# Antibody substitutions against the NusA S1 domain

The target is the S1 motif domain of the transcription termination/antitermination protein NusA from Thermus thermophilus: GQVLTGVVTRVDNRGNVFVELGRGEAYLPRSEQIPTEKYHPGQRIKVYLKKVDKSAKGPSLLVSR

The starting antibody Fv is: VH: QVQLVQSGAEVKKPGSSVKVSCKASGGTSSDLAISWVRQAPGQGLEWMGWIFIAVGKTNYAQKFQGRVIITADESSNTAYMELNSLKSEDTAVYYCAKMAFFPYDDSGYGYVAAFDIWGQGTMVTVSS VL: DIVLTQTPLSLPVSLGDQASISCRSSQSLDDSDEPVSIHWYLQKPGQSPKLLIYKISNRASGVPDRFSGSGSGTDFTLKISRVEAEDLGVYFCSQSDESYRSTFGAGTKLELK

Folding the sequences together gives this model.
């Protein structure tokens, strides 16, 4: 659990956000977002690292705002 | 307005490598994403890959996977495209282009990209 | 991989004509679970490509209103209501997806008859 700065690289059609941290790609699901914030590709954001998930599905890092 | 200036023309032998630079300047030049697109003489456009300069995240067209390396230097706002194991069919003008992101629909979710600003192009000739 | 097929490959015109250029995708863009859209570029002789139309029908900044884009499914069209000399060149359609991977049509050369 730590605060990291990354860059939004993708926002999917359901509003889930993908953030590149340099050390890996992170997943910011809508449930972990600040509801009033909009996210767009290229945007720098600060996130809280919640856990590392090594499953085969998508990014291995889960983050929160 | 952002401007993209590329390195000069190059003549290469088959089997060698080339590295083309693309420096972004002017306007607000932070947090750029750059694509590389090439055009063989008299031919169409072929997307090669992209990079987000600030973080070095890349994506490559399947055709070039394993031969192309796209890198960036954030401090100089410069992207680089290196193409290895050159063949005569790699003779082309290589363009860098700034990616502009547009919301797919009114939801504000999902984005697509177009190329709104292009560099001047770099001619790479591969001949023996 | 979405393949874009442009027709015609060459379009001879007289100044003042209406011109119509077709772009057909190998897959319906309406059926995609991911955002995918069509963009149009013009490359004038000796120049870099320039963005004309994004997301099927939106004109880029500075593009005259004689240019229009339309389409859905697999069929997309760029129309020029009255061709001017500055419109001559090669037109490319392009698709981009949610991962910003792009492909281009082969191009349509708009030229004087």
């Amino acid at each position: 659990g730590q605060v990291l700065t990354g860059v939004v690289t993708r926002v999917d059609n359901r509003g889930n956000v993908f953030v590149e941290l340099g050390r890996g790609e992170a997943y910011l699901p809508r449930s972990e977002q600040i509801p009033t914030e909009k996210y767009h590709p290229g945007q720098r954001i600060k996130v809280y690292l919640k856990k590392v998930d090594k499953s085969a599905k998508g990014p291995s890092l889960l983050v929160s705002r | 307005q952002v401007q993209l200036v590329q390195s000069g023309a190059e003549v290469k032998k088959p089997g060698s490598s080339v590295k083309v630079s693309c420096k972004a300047s002017g306007g607000t030049s932070s947090d750029l994403a750059i694509s590389w697109v090439r055009q063989a003489p008299g031919q169409g456009l072929e997307w090669m890959g992209w990079i987000f300069i600030a973080v070095g995240k890349t994506n490559y067209a399947q055709k070039f996977q394993g031969r192309v390396i796209i890198t960036a230097d954030e401090s100089s706002n410069t992207a680089y495209m290196e193409l290895n194991s050159l063949k005569s069919e790699d003779t082309a003008v290589y363009y860098c282009a700034k990616m502009a992101f547009f919301p797919y629909d009114d939801s504000g979710y999902g984005y697509v990209a177009a190329f709104d600003i292009w560099g001047q192009g770099t001619m790479v000739t591969v001949s023996s | 991989d979405i393949v874009l097929t442009q027709t015609p490959l060459s379009l001879p015109v007289s100044l003042g004509d209406q011109a119509s250029i077709s772009c057909r995708s190998s897959q319906s863009l309406d059926d995609s679970d991911e955002p995918v859209s069509i963009h149009w570029y013009l490359q004038k002789p000796g120049q870099s490509p320039k963005l004309l139309i994004y997301k099927i029908s939106n004109r880029a900044s500075g593009v005259p209103d004689r240019f229009s884009g339309s389409g859905s499914g697999t069929d997309f069209t760029l129309k020029i209501s009255r061709v001017e000399a500055e419109d001559l060149g090669v037109y490319f359609c392009s698709q981009s997806d949610e991962s910003y991977r792009s492909t281009f049509g082969a191009g349509t050369k708009l030229e004087l008859k």

The site spans the target's Val7 to Gly15 and Lys38 to Arg44, with Glu20, Glu25 and Arg30 alongside. Numbering is sequential along each chain. Antibody residues are marked heavy or light, and all others belong to the target.

All structures and outcomes here come from computation, with no experiment behind them. Each candidate is compared with the reference, the best design so far.

## Light Pro35Tyr/Tyr100Glu

Problem: Light Pro35 in CDR-L1 grazes Asn13. Light Tyr100 in CDR-L3 lies against Thr9 and Pro41 and hydrogen-bonds to the Thr9 backbone. What do tyrosine and glutamate do here?

Solution: The candidate ranks lower. Light Tyr35 packs against Asn13, but light Glu100 only skims the target, and the salt bridge from light Glu98 to Arg10 disappears. The added packing probably cannot repay these losses.

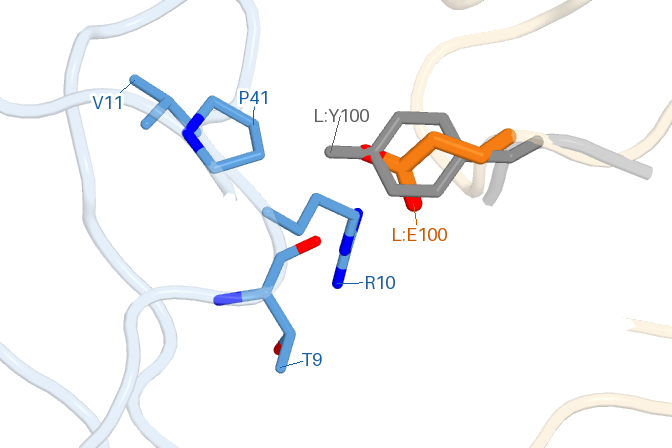
Light Tyr100Glu near Thr9, Arg10 and Pro41, with the old side chain gray, the new one orange and target residues blue. These views use one predicted model apiece and draw its polar contacts as dashes; the text goes by what most predictions agree on, which may be fewer bonds.

## Heavy Phe52Ser and light Glu98Arg

Problem: Heavy Phe52 in CDR-H2 covers Thr9 and Gly42, while light Glu98 in CDR-L3 pairs with Arg10. How do serine and arginine compare?

Solution: Predicted affinity falls sharply, and no reliable pose emerges. Losing an aromatic surface and facing Arg10 with another positive charge could both contribute.

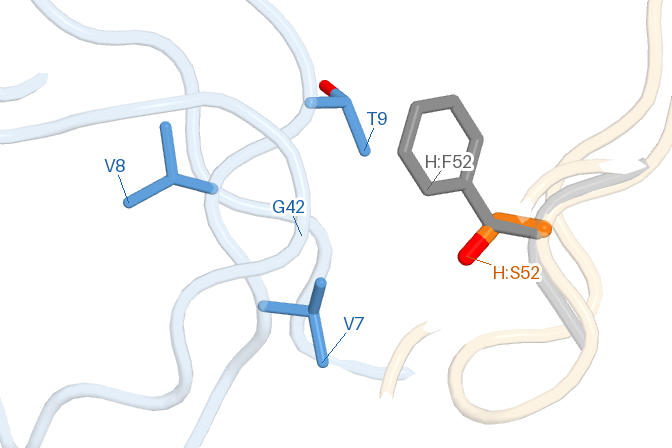
Heavy Phe52Ser laid onto the reference pose, near Thr9 and Gly42.

## Heavy Gly110Leu and light Pro35Asn

Problem: Heavy Gly110 in CDR-H3 makes backbone-to-backbone hydrogen bonds with Val11 and Asp12, and light Pro35 brushes Asn13. What follows from leucine and asparagine?

Solution: This pair comes out far behind in the prediction, with its placement uncertain. Where backbones meet so closely, a leucine side chain may not fit.

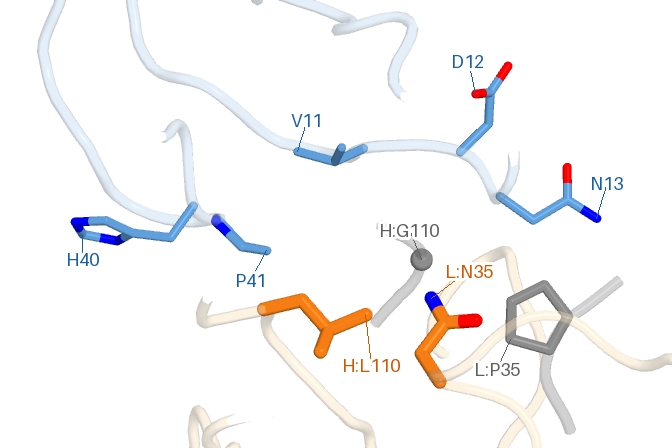
Heavy Gly110Leu and light Pro35Asn laid onto the reference pose, near Val11, Asp12 and Asn13.

## Heavy Asp31Gly and light Tyr100Arg

Problem: Heavy Asp31 in CDR-H1 forms a salt bridge with Arg44, and light Tyr100 rests on Thr9 and Pro41. How do glycine and arginine fare?

Solution: The substitutions are predicted to weaken binding. Heavy Gly31 loses the salt bridge. Light Arg100 keeps the hydrogen bond to Thr9 but presses against the like-charged Arg10, so both changes look electrostatically costly.

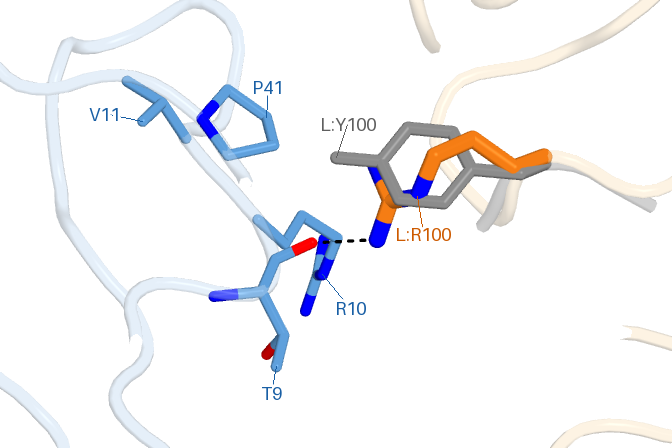
Light Tyr100Arg beside Thr9, Arg10 and Pro41.

## Heavy Val55Gly/Phe101Trp

Problem: Heavy Val55 in CDR-H2 contacts Val7 and Glu20, and heavy Phe101 in CDR-H3 meets Pro41. What if the first shrinks and the second grows?

Solution: The design ranks lower. Heavy Trp101 adds a hydrogen bond to the Pro41 backbone, but heavy Gly55 hardly reaches the target. Hydrogen bonds to Val11 and Tyr39 and the Arg10 salt bridge also vanish, suggesting a wider shift in fit.

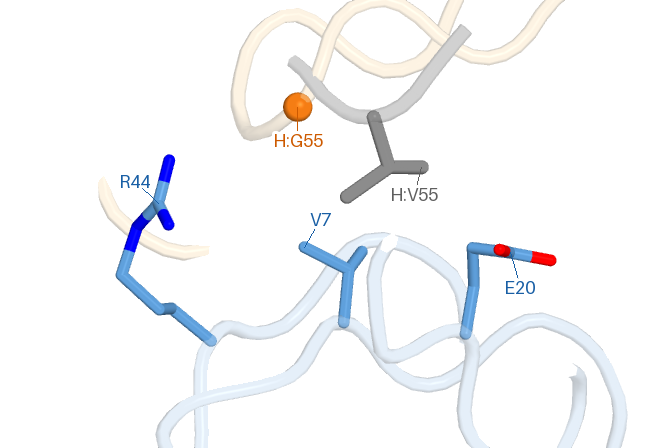
Heavy Val55Gly near Val7, Glu20 and Arg44.

## Heavy Ala54Glu/Gly110Leu

Problem: Heavy Ala54 in CDR-H2 lightly touches Val7 and Arg44, while heavy Gly110 bonds to the target backbone. What do glutamate and leucine bring?

Solution: Predicted affinity drops steeply, leaving no dependable pose. Leucine at heavy 110 is the likelier cause, since it has now fared badly with two different partners.

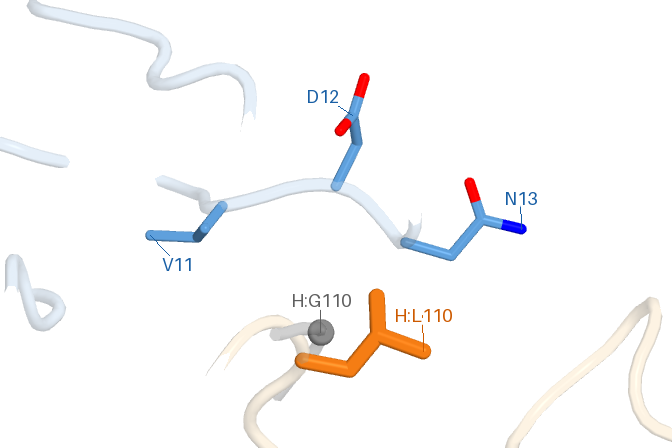
Heavy Gly110Leu near Val11, Asp12 and Asn13.

## Light Glu98Asn/Tyr100Lys

Problem: Light Glu98 and light Tyr100 engage Arg10, Thr9 and Pro41. Can asparagine and lysine take over?

Solution: The candidate ranks far lower and cannot be placed with confidence. Removing an acid and adding a base beside Arg10 plausibly turns attraction into repulsion.

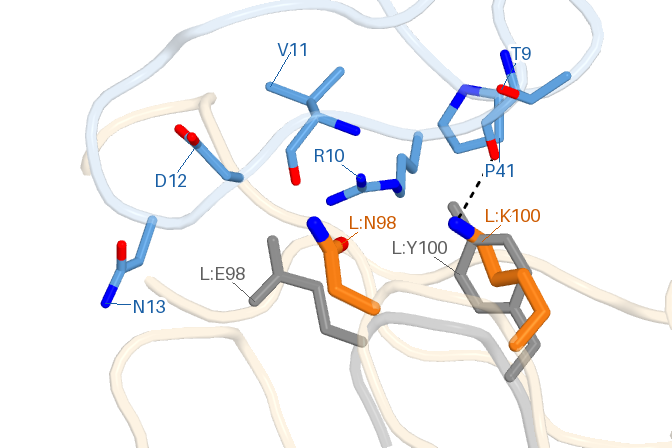
Light Glu98Asn/Tyr100Lys near Thr9, Arg10 and Pro41.

## Heavy Gly110Asn and light Tyr100Asn

Problem: Heavy Gly110 bonds to Val11 and Asp12, and light Tyr100 to Thr9. How does asparagine serve at both positions?

Solution: Binding is predicted to weaken greatly, and the pose is unresolved. Asparagine may be too large for the first position and too small for the second.

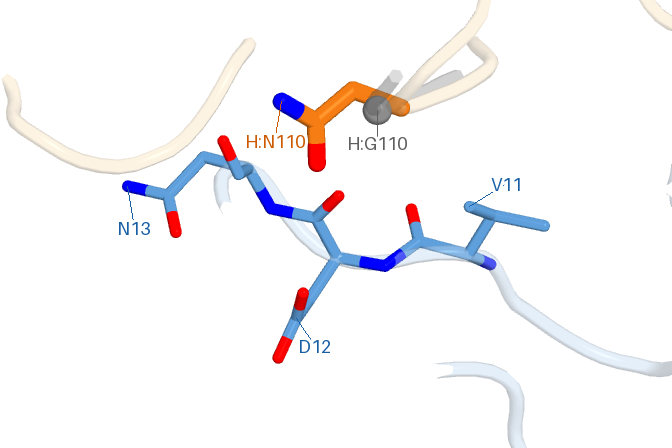
Heavy Gly110Asn beside Val11, Asp12 and Asn13.

## Heavy Tyr111Trp

Problem: Heavy Tyr111 in CDR-H3 nestles against Val11, His40 and Pro41 and hydrogen-bonds to the Tyr39 backbone. What does tryptophan change?

Solution: It comes out ahead in the prediction and becomes the reference. Heavy Trp111 keeps all three packing partners but gives up the hydrogen bond, so broad ring contact seems to matter more here. Elsewhere, heavy Lys57 gains contact with Thr9 and light Glu98 bonds to the Asn13 backbone, while heavy Phe52 leaves Gly42.

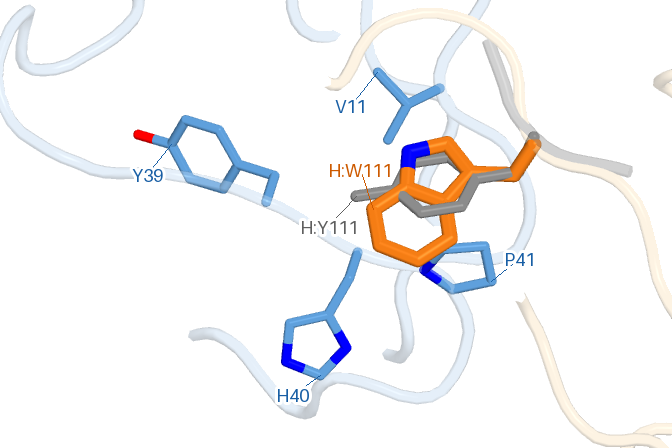
Heavy Tyr111Trp among Val11, Tyr39, His40 and Pro41.

## Heavy Phe52Gln/Gly110Glu

Problem: Heavy Phe52 now rests on Thr9, and heavy Gly110 still bonds to Val11 and Asp12. How do glutamine and glutamate do?

Solution: The pair ranks much lower, without a trustworthy pose. Glutamine removes the ring, while glutamate may crowd the backbone pairing and repel Asp12.

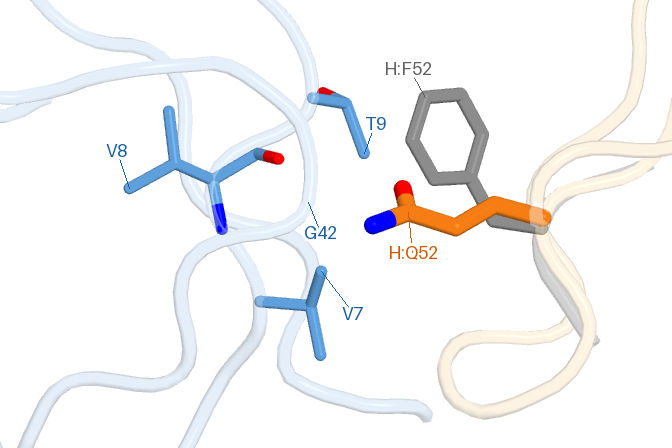
Heavy Phe52Gln laid onto the reference pose, near Thr9 and Gly42.

## Heavy Ser30Tyr/Gly108Phe

Problem: Heavy Ser30 in CDR-H1 has no consistent target contact, and heavy Gly108 in CDR-H3 just grazes Val11. What happens with two aromatic rings?

Solution: Predicted affinity rises, and both substitutions enter the reference. Heavy Phe108 packs against Lys38, perhaps along its hydrocarbon stem, while heavy Tyr30 finds no steady partner. The contacts point to the phenylalanine, though neither change is tested alone.

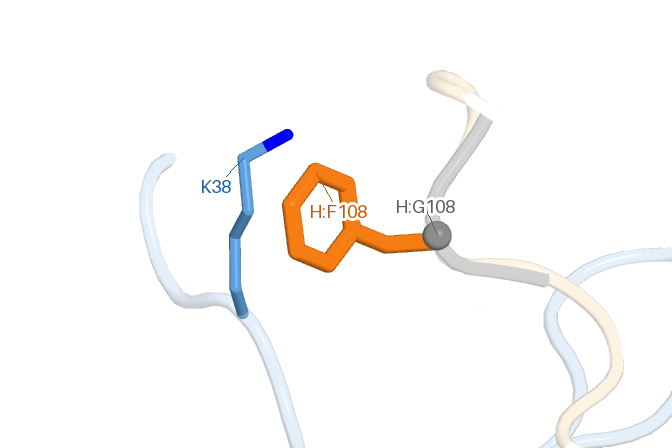
Heavy Gly108Phe beside Lys38.

## Heavy Lys57Arg/Phe101Ser

Problem: Heavy Lys57 in CDR-H2 touches Thr9 and Glu20 and forms a salt bridge with Glu25. Heavy Phe101 sits on Pro41. How do arginine and serine compare?

Solution: The candidate falls far behind in the prediction, with no convincing pose. Arginine preserves the charge, so the missing ring on Pro41 is a natural suspect, although arginine's bulk could also matter.

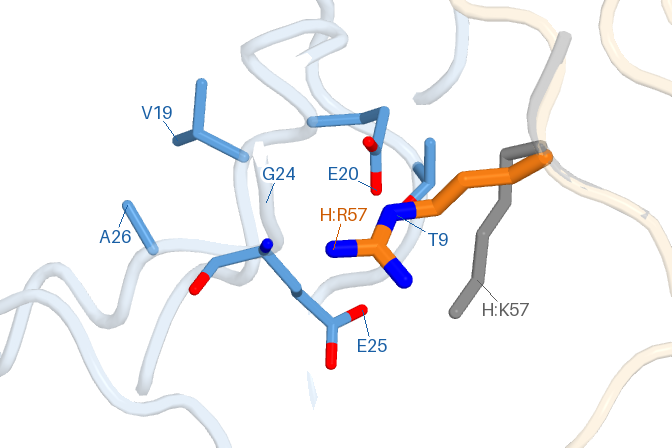
Heavy Lys57Arg laid onto the reference pose, near Thr9, Glu20 and Glu25.

## Heavy Tyr30Thr/Trp111His

Problem: Heavy Tyr30 lacks a steady contact, whereas heavy Trp111 spans Val11, His40 and Pro41. What do the smaller threonine and histidine do?

Solution: They are predicted to weaken binding. Heavy Thr30 only brushes Arg44, and heavy His111 keeps Val11 and Pro41 but loses His40. This fits a preference for a large ring at heavy 111.

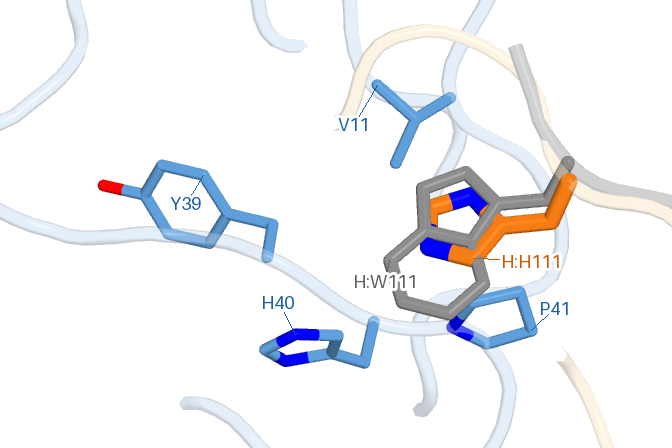
Heavy Trp111His among Val11, His40 and Pro41.

## Heavy Asp31Glu/Tyr109Ala

Problem: In the current reference, heavy Asp31 packs against Gly42. Heavy Tyr109 in CDR-H3 contacts Asn13, Arg14 and Gly15 and both packs against and hydrogen-bonds to Arg30. What comes of lengthening one and trimming the other?

Solution: The candidate ranks higher and is the new reference. Heavy Glu31 forms a salt bridge with Arg44, packs against Val7 and Gly42, and makes a backbone hydrogen bond with Gly42. Heavy Ala109 retains only Asn13, while heavy Phe52 gains Pro41. The longer acid's reach may outweigh the lost tyrosine contacts, but the two effects cannot be separated.

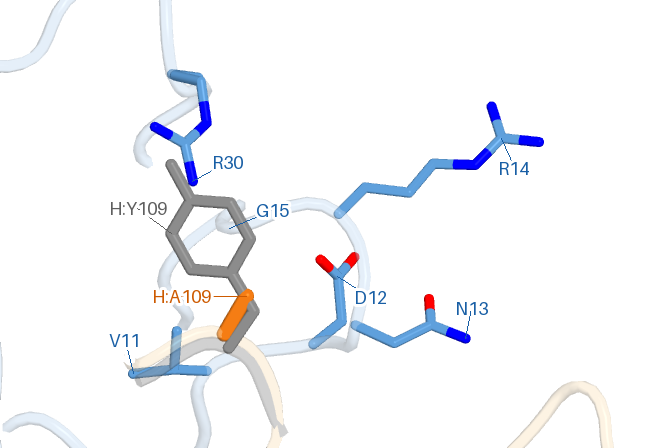
Heavy Tyr109Ala near Asn13, Arg14, Gly15 and Arg30.

## Heavy Glu31Asn/Gly110Pro

Problem: Heavy Glu31 engages Val7, Gly42 and Arg44, and heavy Gly110 pairs with the backbone of Val11 and Asp12. How do asparagine and proline fare?

Solution: Predicted affinity falls. Heavy Asn31 loses the salt bridge and scarcely meets Gly42. Heavy Pro110 packs against Asp12 and Asn13, but the backbone hydrogen bonds are gone, consistent with proline having no amide hydrogen to donate.

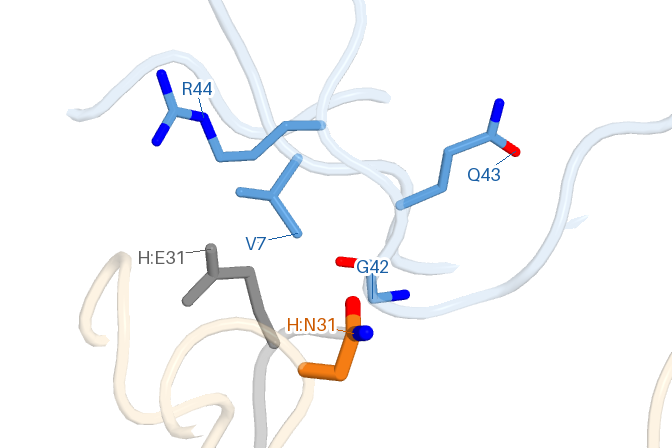
Heavy Glu31Asn near Val7, Gly42 and Arg44.

## Heavy Val55Lys/Phe108Val

Problem: Heavy Val55 lies against Val7 and Glu20, and heavy Phe108 against Lys38. What do lysine and valine offer?

Solution: The design comes out behind in the prediction. Heavy Lys55 adds contacts with Leu21 and Gly22 and a hydrogen bond to the Thr5 backbone, but brings positive charge near Arg44. Heavy Val108 trades Lys38 for Asn13, and heavy Gly110 loses its bond to Val11. These costs probably exceed the gains.

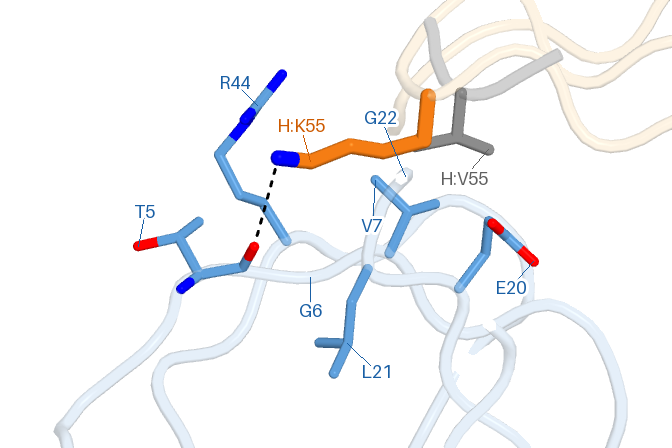
Heavy Val55Lys near Thr5, Val7, Glu20 and Arg44.

## The resulting design

The best design carries heavy Ser30Tyr/Asp31Glu/Gly108Phe/Tyr109Ala/Tyr111Trp with an unchanged light chain: VH: QVQLVQSGAEVKKPGSSVKVSCKASGGTSYELAISWVRQAPGQGLEWMGWIFIAVGKTNYAQKFQGRVIITADESSNTAYMELNSLKSEDTAVYYCAKMAFFPYDDSFAGWVAAFDIWGQGTMVTVSS VL: DIVLTQTPLSLPVSLGDQASISCRSSQSLDDSDEPVSIHWYLQKPGQSPKLLIYKISNRASGVPDRFSGSGSGTDFTLKISRVEAEDLGVYFCSQSDESYRSTFGAGTKLELK

It ranks far higher than the start, and its predicted interface is moderately confident. In this model, heavy Tyr30 also packs against His40, Gly42 and Gln43.

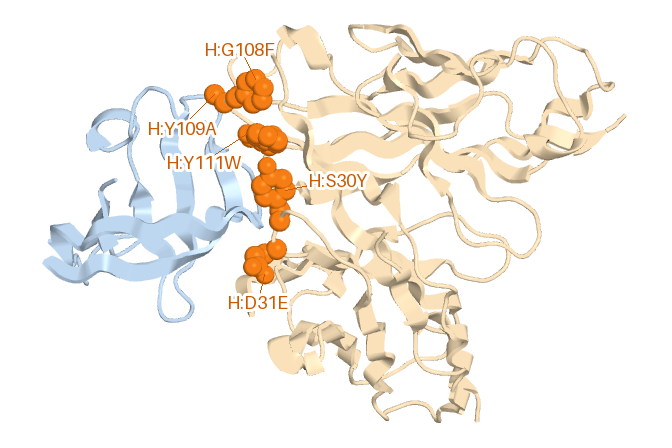
The final complex, with the target pale blue, the antibody pale orange and side chains that differ from the start as orange spheres.

## What this target wants

The predictions favor aromatic cover around Thr9, Val11, His40 and Pro41. The clearest case is tryptophan at heavy 111, the only substitution tested alone. Phenylalanines at heavy 52 and 101 and tyrosine at light 100 complete this surface, and phenylalanine at heavy 108 extends it to Lys38. Heavy 55 appears suited to a compact valine against Val7, while heavy 109 can be as small as alanine.

They also favor glycine at heavy 110, pairing with the backbone of Val11 and Asp12, and complementary charges: light Glu98 for Arg10, heavy Glu31 and framework heavy Glu74 for Arg44, and heavy Lys57 for Glu25.

Judging from paired substitutions, the changes to avoid are any replacement of heavy Gly110, positive charge near Arg10 or Arg44, and smaller or polar side chains in place of the rings over Thr9 and Pro41.